# Refining a minibinder against oxidized purine nucleoside triphosphate hydrolase

The binder covers a patch of the oxidized purine nucleoside triphosphate hydrolase from Thermaceae where a helix presents a tryptophan among glutamate-rich loops. It is a 65-residue minibinder that meets this surface with its second and third helices and its C-terminal tail.

Target sequence: MTLCAEVFVLDRPNGRMLLGRKKLGLGAGNYQGFGGKLEPGETLAQCAVRELWEESGLKAKEDNLWYMAHLIFLFPNKPQWSQDVHVFRLEHWEGEPQETEEMKPEWFDLKTLPLTQMWDDVQYWLPQALEGARPKLRFIYAADGRKVERIEGLE

Starting binder: MTVEEQIEEKVNKYKDRLGKDPEAQRELHKDIMKIAKEYRERGDEEGYRRAAREGHKAMMAVRIQ

Structure prediction before any mutation:
Amino acid sequence: MTLCAEVFVLDRPNGRMLLGRKKLGLGAGNYQGFGGKLEPGETLAQCAVRELWEESGLKAKEDNLWYMAHLIFLFPNKPQWSQDVHVFRLEHWEGEPQETEEMKPEWFDLKTLPLTQMWDDVQYWLPQALEGARPKLRFIYAADGRKVERIEGLE
Amino acid sequence: MTVEEQIEEKVNKYKDRLGKDPEAQRELHKDIMKIAKEYRERGDEEGYRRAAREGHKAMMAVRIQ
Repeated sequence: MTLCAEVFVLDRPNGRMLLGRKKLGLGAGNYQGFGGKLEPGETLAQCAVRELWEESGLKAKEDNLWYMAHLIFLFPNKPQWSQDVHVFRLEHWEGEPQETEEMKPEWFDLKTLPLTQMWDDVQYWLPQALEGARPKLRFIYAADGRKVERIEGLE
Repeated sequence: MTVEEQIEEKVNKYKDRLGKDPEAQRELHKDIMKIAKEYRERGDEEGYRRAAREGHKAMMAVRIQ
């Protein structure tokens, strides 16, 4: 199971979140946070700020990350897609978002997040996480790999 | 040239602008990620990882003036 970090960038004074439209690979066309696989020798925080920079150009200090969620995704028909994801939120950064080969960053109003254009699991955890919960959940996807079939607590 | 030397060369290209001009940081990001992509296109995934990591470290060292 691949260990990953993901970052959601929040601009609270303007009531908006930065998401990336994925351009290539699994999930292309969907909006998501910025992240990827942990590299050898990295901590999760190091991975988070590095992936954020790679995919959006934004610079962030590890100390400005806040832990947001621990999510495990299982795909019974595609076990190689299964991921162990640690999610952070970020409210302070340097730079302006830039489009990269992998992602097109776009701002969304927090009141109208594009949940139907994101992975199906997001609707079940992101709203509560934005209110301060720190969900620890396992999502089992249906055979089609599109819809969440079951949600379990981690422990 | 080593990955580190290639990254240093790109940083030096912008050194007088990086603390003052946001466009220089965007241009440097593009240059660094082009280096990383070239390694990946040759099948050298470790070269990709080194280039991205060294580029990120160099960019984080840039001070705003």

The target helix contributes V49, R50, W53 and E54. The surrounding loops supply G57, K59, Q98 and T100, along with the acidic E39, E94, E101 and E102.

Every structure and effect described here comes from computer prediction, and none is measured. Each design is built from the baseline, the best binder so far, and its substitutions are carried forward only if it improves on that baseline. Substitutions always refer to the binder.

## Helices 2 and 3 across the target surface

The first design makes H29F in helix 2. The binder's H29 lies against target W53 and Q98, and it hydrogen-bonds to Q98 and to the backbone of W53 and E54. The H29F variant is predicted to lose a great deal of affinity.

The phenylalanine touches target W53, G57, Q98 and T100, but the binder sits in a different pose. A phenyl ring cannot replace histidine's hydrogen bonds, which may help position the binder in this starting sequence.

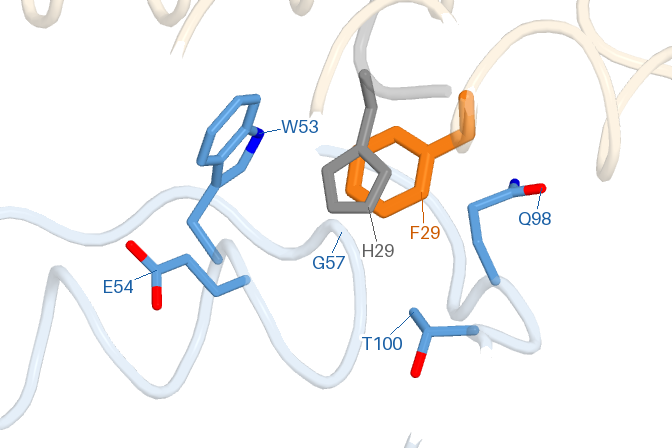
H29F is shown beside target W53, E54, G57, Q98 and T100, with the old side chain gray, the new one orange and target residues blue. Here and below, any dashes link polar atoms that lie close in one sampled model; the text follows the consensus of the predictions, so the two can differ.

Next comes R26K/M60A. In helix 2, R26 rests on target Q98, and in helix 3, M60 rests on target K59. Bearing these substitutions, the binder is expected to bind much less strongly.

The new lysine still reaches Q98, whereas the alanine only grazes K59. A lysine such as K59 offers a long hydrocarbon stem for methionine to cover, so lost packing is a plausible cause, although the pair does not separate the two effects.

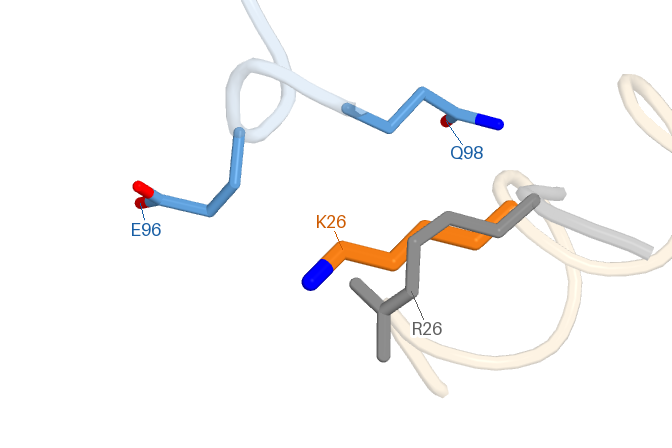
R26K is shown with target E96 and Q98.

R53D reverses a charge in helix 3, where the binder's arginine hydrogen-bonds to the backbone of target P40. In the prediction, R53D is highly unfavorable for binding.

The variant cannot be placed reliably, so there are no new contacts to interpret. Aspartate cannot donate the same hydrogen bond, and it would probably be repelled by the neighboring target E39.

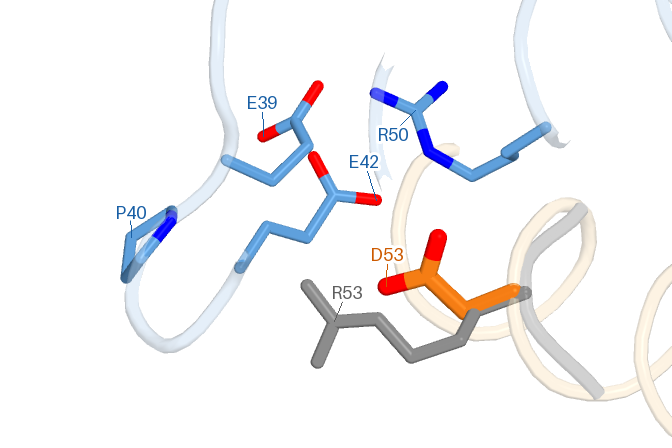
R53D, laid onto the earlier design's pose, is shown near target E39, P40, E42 and R50.

K30N changes a helix 2 lysine that only brushes target Q98. Taken on its own, K30N appears roughly binding-neutral in the model.

The asparagine forms a hydrogen bond to Q98. Such a bond at the edge of an interface may do little more than replace one made with water. The starting binder remains the baseline.

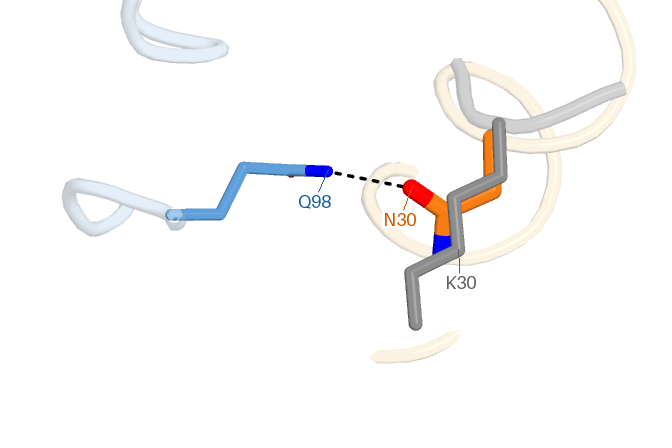
K30N is shown next to target Q98.

## Around target W53 and K59

A52L/M59T alters two positions in helix 3. The binder's A52 touches target E54, while its M59 lies against target W53 and K59 and makes a backbone hydrogen bond to K59. After A52L/M59T, the predicted affinity is higher, and this design becomes the baseline.

Leucine keeps the E54 contact, and threonine keeps both the W53 contact and the backbone bond. Elsewhere, binder H29 gains contact with target G57, binder M33 leaves target E54, and binder R40 loses its salt bridge to target E102. The larger leucine may fill space better while the compact threonine preserves what matters at its position, but neither can be credited alone.

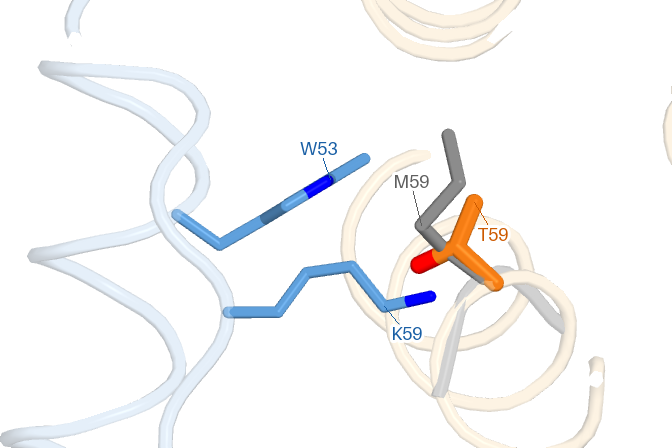
M59T is shown with target W53 and K59.

Q25L/M60A involves two binder residues near target K59: Q25 scarcely reaches it, and M60 lies against it. This variant is computed to lose much of the baseline's affinity.

The leucine contacts target K59 and E94, but the alanine again falls almost out of reach of K59. The binder also loses the bond from H29 to the target E54 backbone, and the packing of M33 against target W53 and of R49 against target E39. Both designs containing M60A fare poorly, which casts suspicion on shortening this methionine.

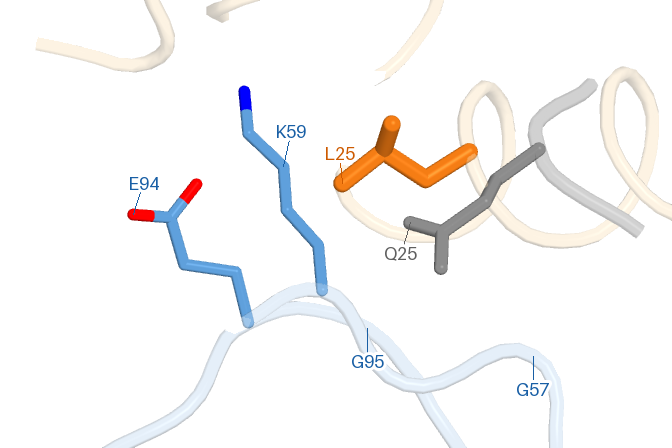
Q25L is shown among target G57, K59, E94 and G95.

In I32E/V62I, the binder's I32 starts out against target W53, while V62 in the tail has only a glancing contact with target K59. With these substitutions, the binder is predicted to bind far less strongly.

No dependable arrangement of the complex emerges. V62I is a conservative change at the margin, so the likelier problem is putting a charge where a hydrophobic side chain covers the tryptophan ring.

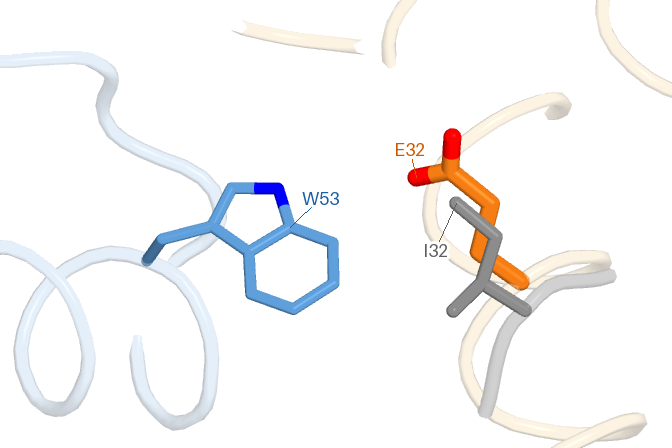
I32E is shown beside target W53.

Q25H/G55I changes two lightly engaged binder residues, with Q25 skimming target K59 and G55 skimming target W53. The combination is modelled as strongly unfavorable for binding.

Again the binder's placement is uncertain. One possibility is that glycine lets helix 3 approach W53 closely, leaving no room for a branched isoleucine, though the histidine may contribute too.

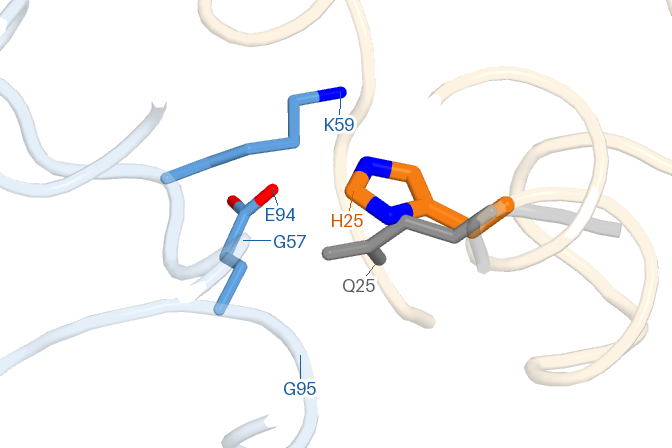
Q25H, laid onto the earlier design's pose, is shown near target G57, K59, E94 and G95.

H29Y/R49P pairs a central substitution with a peripheral one. Binder H29 makes its hydrogen bonds while nestled against target W53, G57 and Q98, and binder R49 lies along target E39 in a salt bridge. Taken together, the substitutions appear to disfavor binding in the prediction.

Tyrosine retains the packing and the bonds to the target backbone but drops the bond to Q98. Proline hardly reaches E39, and it may also strain helix 3 because it lacks a backbone NH. A new salt bridge from binder R40 to target E101 evidently does not compensate.

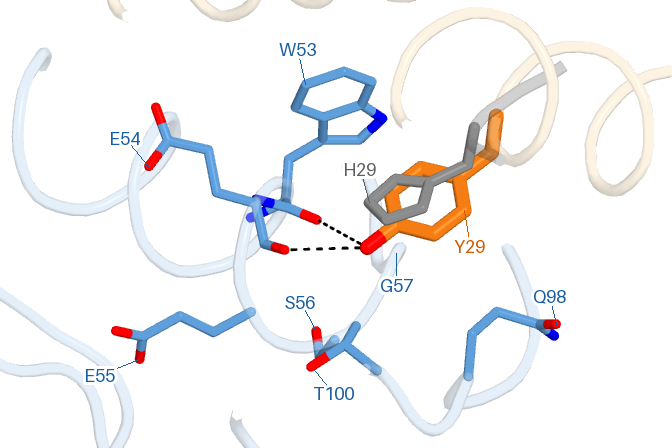
H29Y is shown with target W53, E54, G57, Q98 and T100.

Q25T/M60Q returns to the binder residues flanking target K59, the loosely placed Q25 and the closely fitted M60. After Q25T/M60Q, the computed affinity is much lower.

Threonine makes no lasting contact, and glutamine trades the packing against K59 for a hydrogen bond to the backbone of target A60. Binder R40 regains target E102, but binder H29 loses its hold on target Q98 and the E54 backbone. Glutamine is about as long as methionine, which suggests that binder position 60 needs hydrophobic character as well as reach.

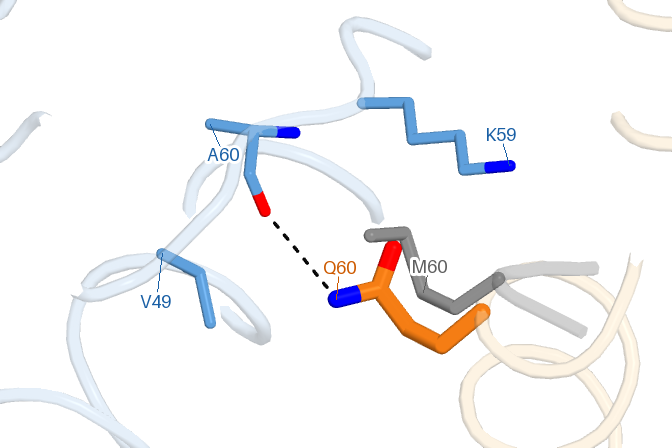
M60Q is shown with target V49, K59 and A60.

## The acidic loops at the rim

Y48R replaces a helix 3 tyrosine that is in faint contact with target E102. The Y48R variant is predicted to gain affinity, and it becomes the baseline, carrying A52L/M59T with it.

The arginine only grazes target E39, so direct contacts do not explain the gain. A positive charge near several glutamates may help through longer-range attraction, which needs no fixed salt bridge.

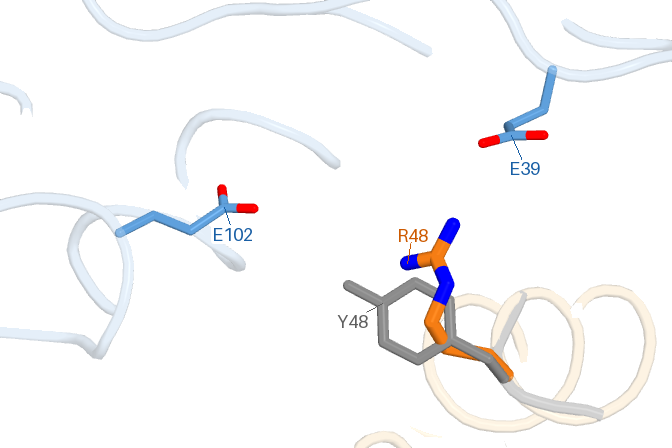
Y48R is shown with target E39 and E102.

M33H/R40K changes helix 2. In the current baseline, binder M33 leans on target W53, and binder R40 forms a salt bridge with target E101. Bearing M33H/R40K, the binder is expected to bind less strongly.

The histidine leaves W53, touching target T100 and hydrogen-bonding to the E54 backbone instead. The lysine finds no stable partner, and binder H29 loses its contacts with target Q98. Uncovering part of the tryptophan may be costly, as may giving up arginine's longer reach, even with the charge conserved.

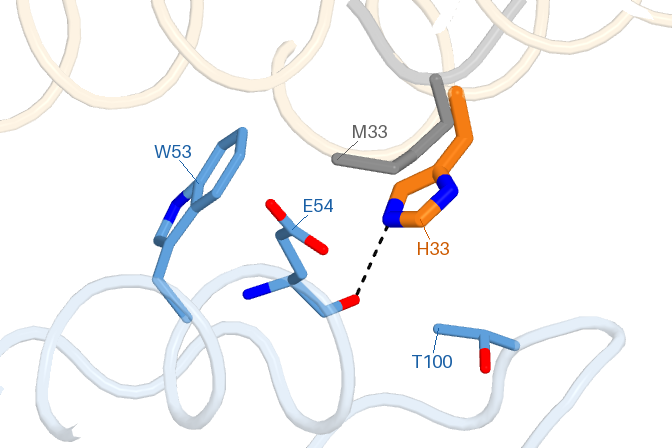
M33H is shown near target W53, E54 and T100.

## The binder's tail and the center of the interface

T59G/I64A trims two side chains. Binder T59 touches target W53 and makes a backbone hydrogen bond to target K59, while I64 in the tail rests against target K59 and E94. T59G/I64A is predicted to be very unfavorable for binding.

Glycine preserves the backbone bond but offers nothing to W53, and the alanine has no consistent contact. The backbone bond therefore seems insufficient without the surrounding packing. Glycine may also loosen the end of helix 3.

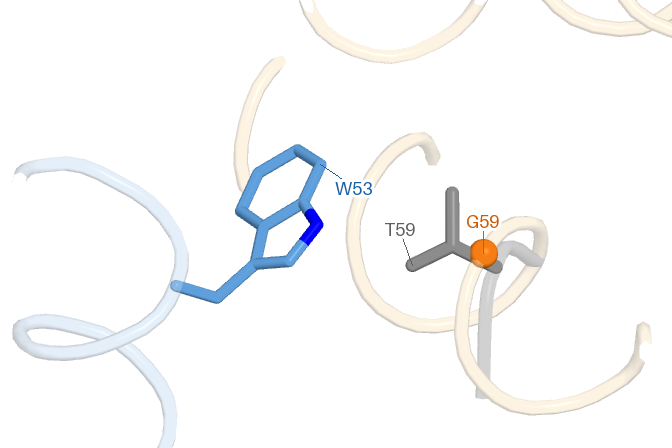
T59G is shown beside target W53.

H29F/I64H changes both the center and the tail. Binder H29 touches target W53 and Q98 and hydrogen-bonds to Q98 and the backbone of W53 and E54, while binder I64 touches target K59 and E94. As a pair, these substitutions appear to favor binding in the model, and both join the baseline.

The phenylalanine spreads over target W53, G57, Q98 and T100, and the new histidine hydrogen-bonds to target E94. Binder R53 gains a salt bridge to target E39 as binder R49 draws away from it.

H29F alone brings a large predicted loss in the starting binder, despite touching the same residues. Perhaps the tail's new bond, the substitutions adopted since, or both now hold the binder in place without the bonds from H29. A substitution's effect can depend on the sequence around it.

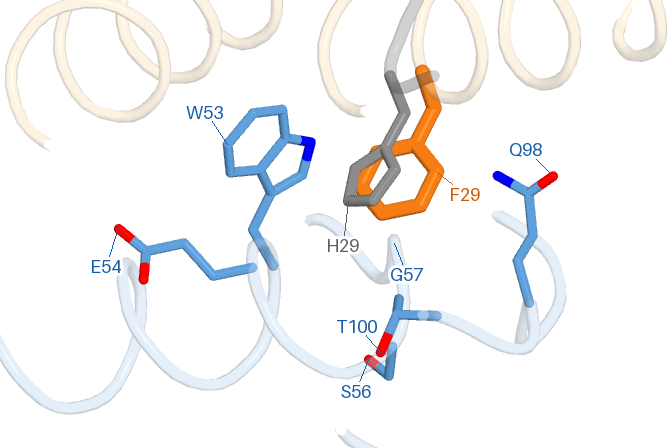
H29F is shown among target W53, E54, S56, G57, Q98 and T100.

F29A/H56F alters two rings that meet the target's tryptophan. Binder F29 covers target W53, G57, Q98 and T100, and binder H56 sits against target V49, R50 and W53. After F29A/H56F, the modelled affinity is far lower.

The new phenylalanine keeps the same neighbors as H56, whereas the alanine only skims W53, G57 and Q98. Binder R26 shifts to lie on target E96 and make a backbone hydrogen bond to Q98, and binder M33 reaches target E54. The gap at position 29 is the likeliest cause, although a cost from H56F cannot be excluded.

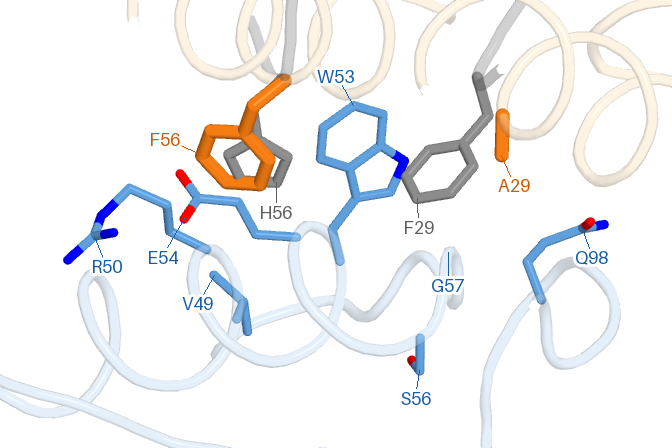
F29A/H56F is shown with target V49, R50, W53, G57 and Q98.

## Charged side chains along the edges

R49W replaces a binder arginine that now makes only slight contact with target E39. The R49W variant is predicted to lose affinity.

The tryptophan both lies against E39 and hydrogen-bonds to it, and binder F29 gains contact with target E54. However, binder R53 loses its salt bridge to E39. The added contacts may be displacing a more valuable one, while also removing a positive charge from beside an acidic loop.

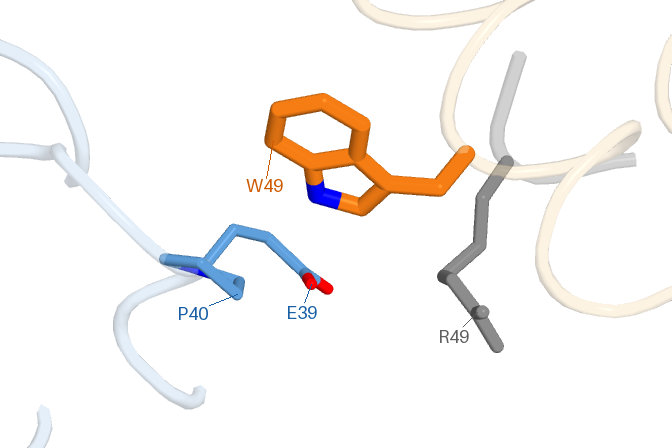
R49W is shown next to target E39 and P40.

R26I changes the helix 2 arginine that rests on target Q98. Bearing R26I, the binder is expected to bind with about the same strength, so the baseline stands.

Isoleucine rests on Q98 as well. This contact probably relies on the side chain's hydrocarbon portion more than on its charge.

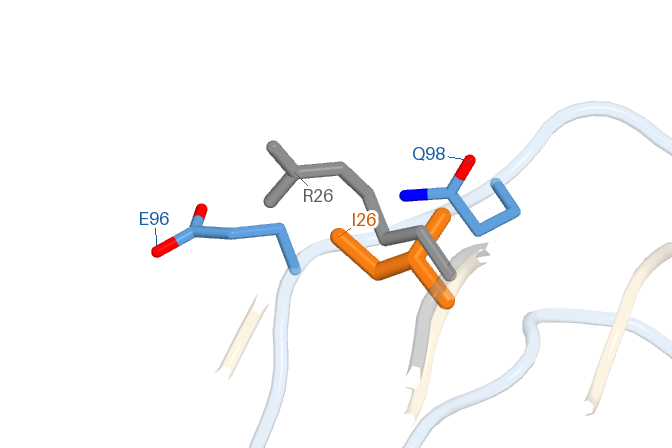
R26I is shown with target E96 and Q98.

R40H/M60E replaces the binder arginine paired with target E101 and the methionine lying against target K59. The pair is computed to be highly unfavorable for binding.

Histidine makes no persistent contact, and glutamate only brushes target K59 and A60, despite being opposite in charge to the lysine. Binder T59 loses packing against K59. Binder R63 forms a salt bridge with target E94 but also brings its positive charge up against K59. The result fits a need for hydrophobic packing at binder position 60, though the lost E101 salt bridge may matter too.

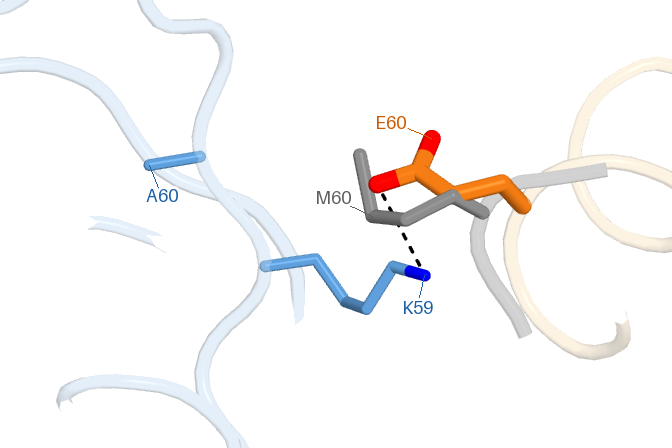
M60E is shown beside target K59 and A60.

## The interface as a whole

The best design is the baseline established by H29F/I64H, which differs from the start by H29F/Y48R/A52L/M59T/I64H. It is predicted to bind far better than the starting binder, and its interface is modelled with confidence.

Final binder: MTVEEQIEEKVNKYKDRLGKDPEAQRELFKDIMKIAKEYRERGDEEGRRRALREGHKATMAVRHQ

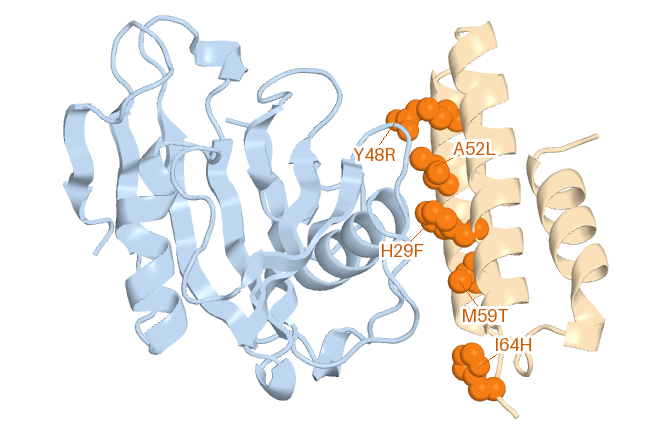
The whole final complex is shown with the target pale blue, the binder pale orange and the side chains that differ from the start as orange spheres.

The predictions favor a binder that surrounds target W53. Binder F29, I32 and M33 supply hydrophobic surface from helix 2, while H56 and T59 close in from helix 3 and L52 covers the adjacent target E54. Position 29 appears to need a ring, with phenylalanine favored only in the later sequence that includes H64. Beside this core, the favored arrangement has a long, nonpolar M60 against target K59, a backbone hydrogen bond from T59 to that same lysine, and a hydrogen bond from H64 to target E94.

Along the acidic rim, the predictions favor long, positive side chains: binder K37 and R40 at target E101, binder R53 at target E39, and R48 nearby. Binder positions 26 and 30 show some tolerance, accepting isoleucine and asparagine respectively.

The predictions argue against aspartate at binder position 53 and tryptophan at 49. Less directly, since the evidence comes from paired substitutions, they also argue against a charge at 32, proline at 49, bulk at 55, very small residues at 29, 59 or 64, and a short or polar side chain at 60.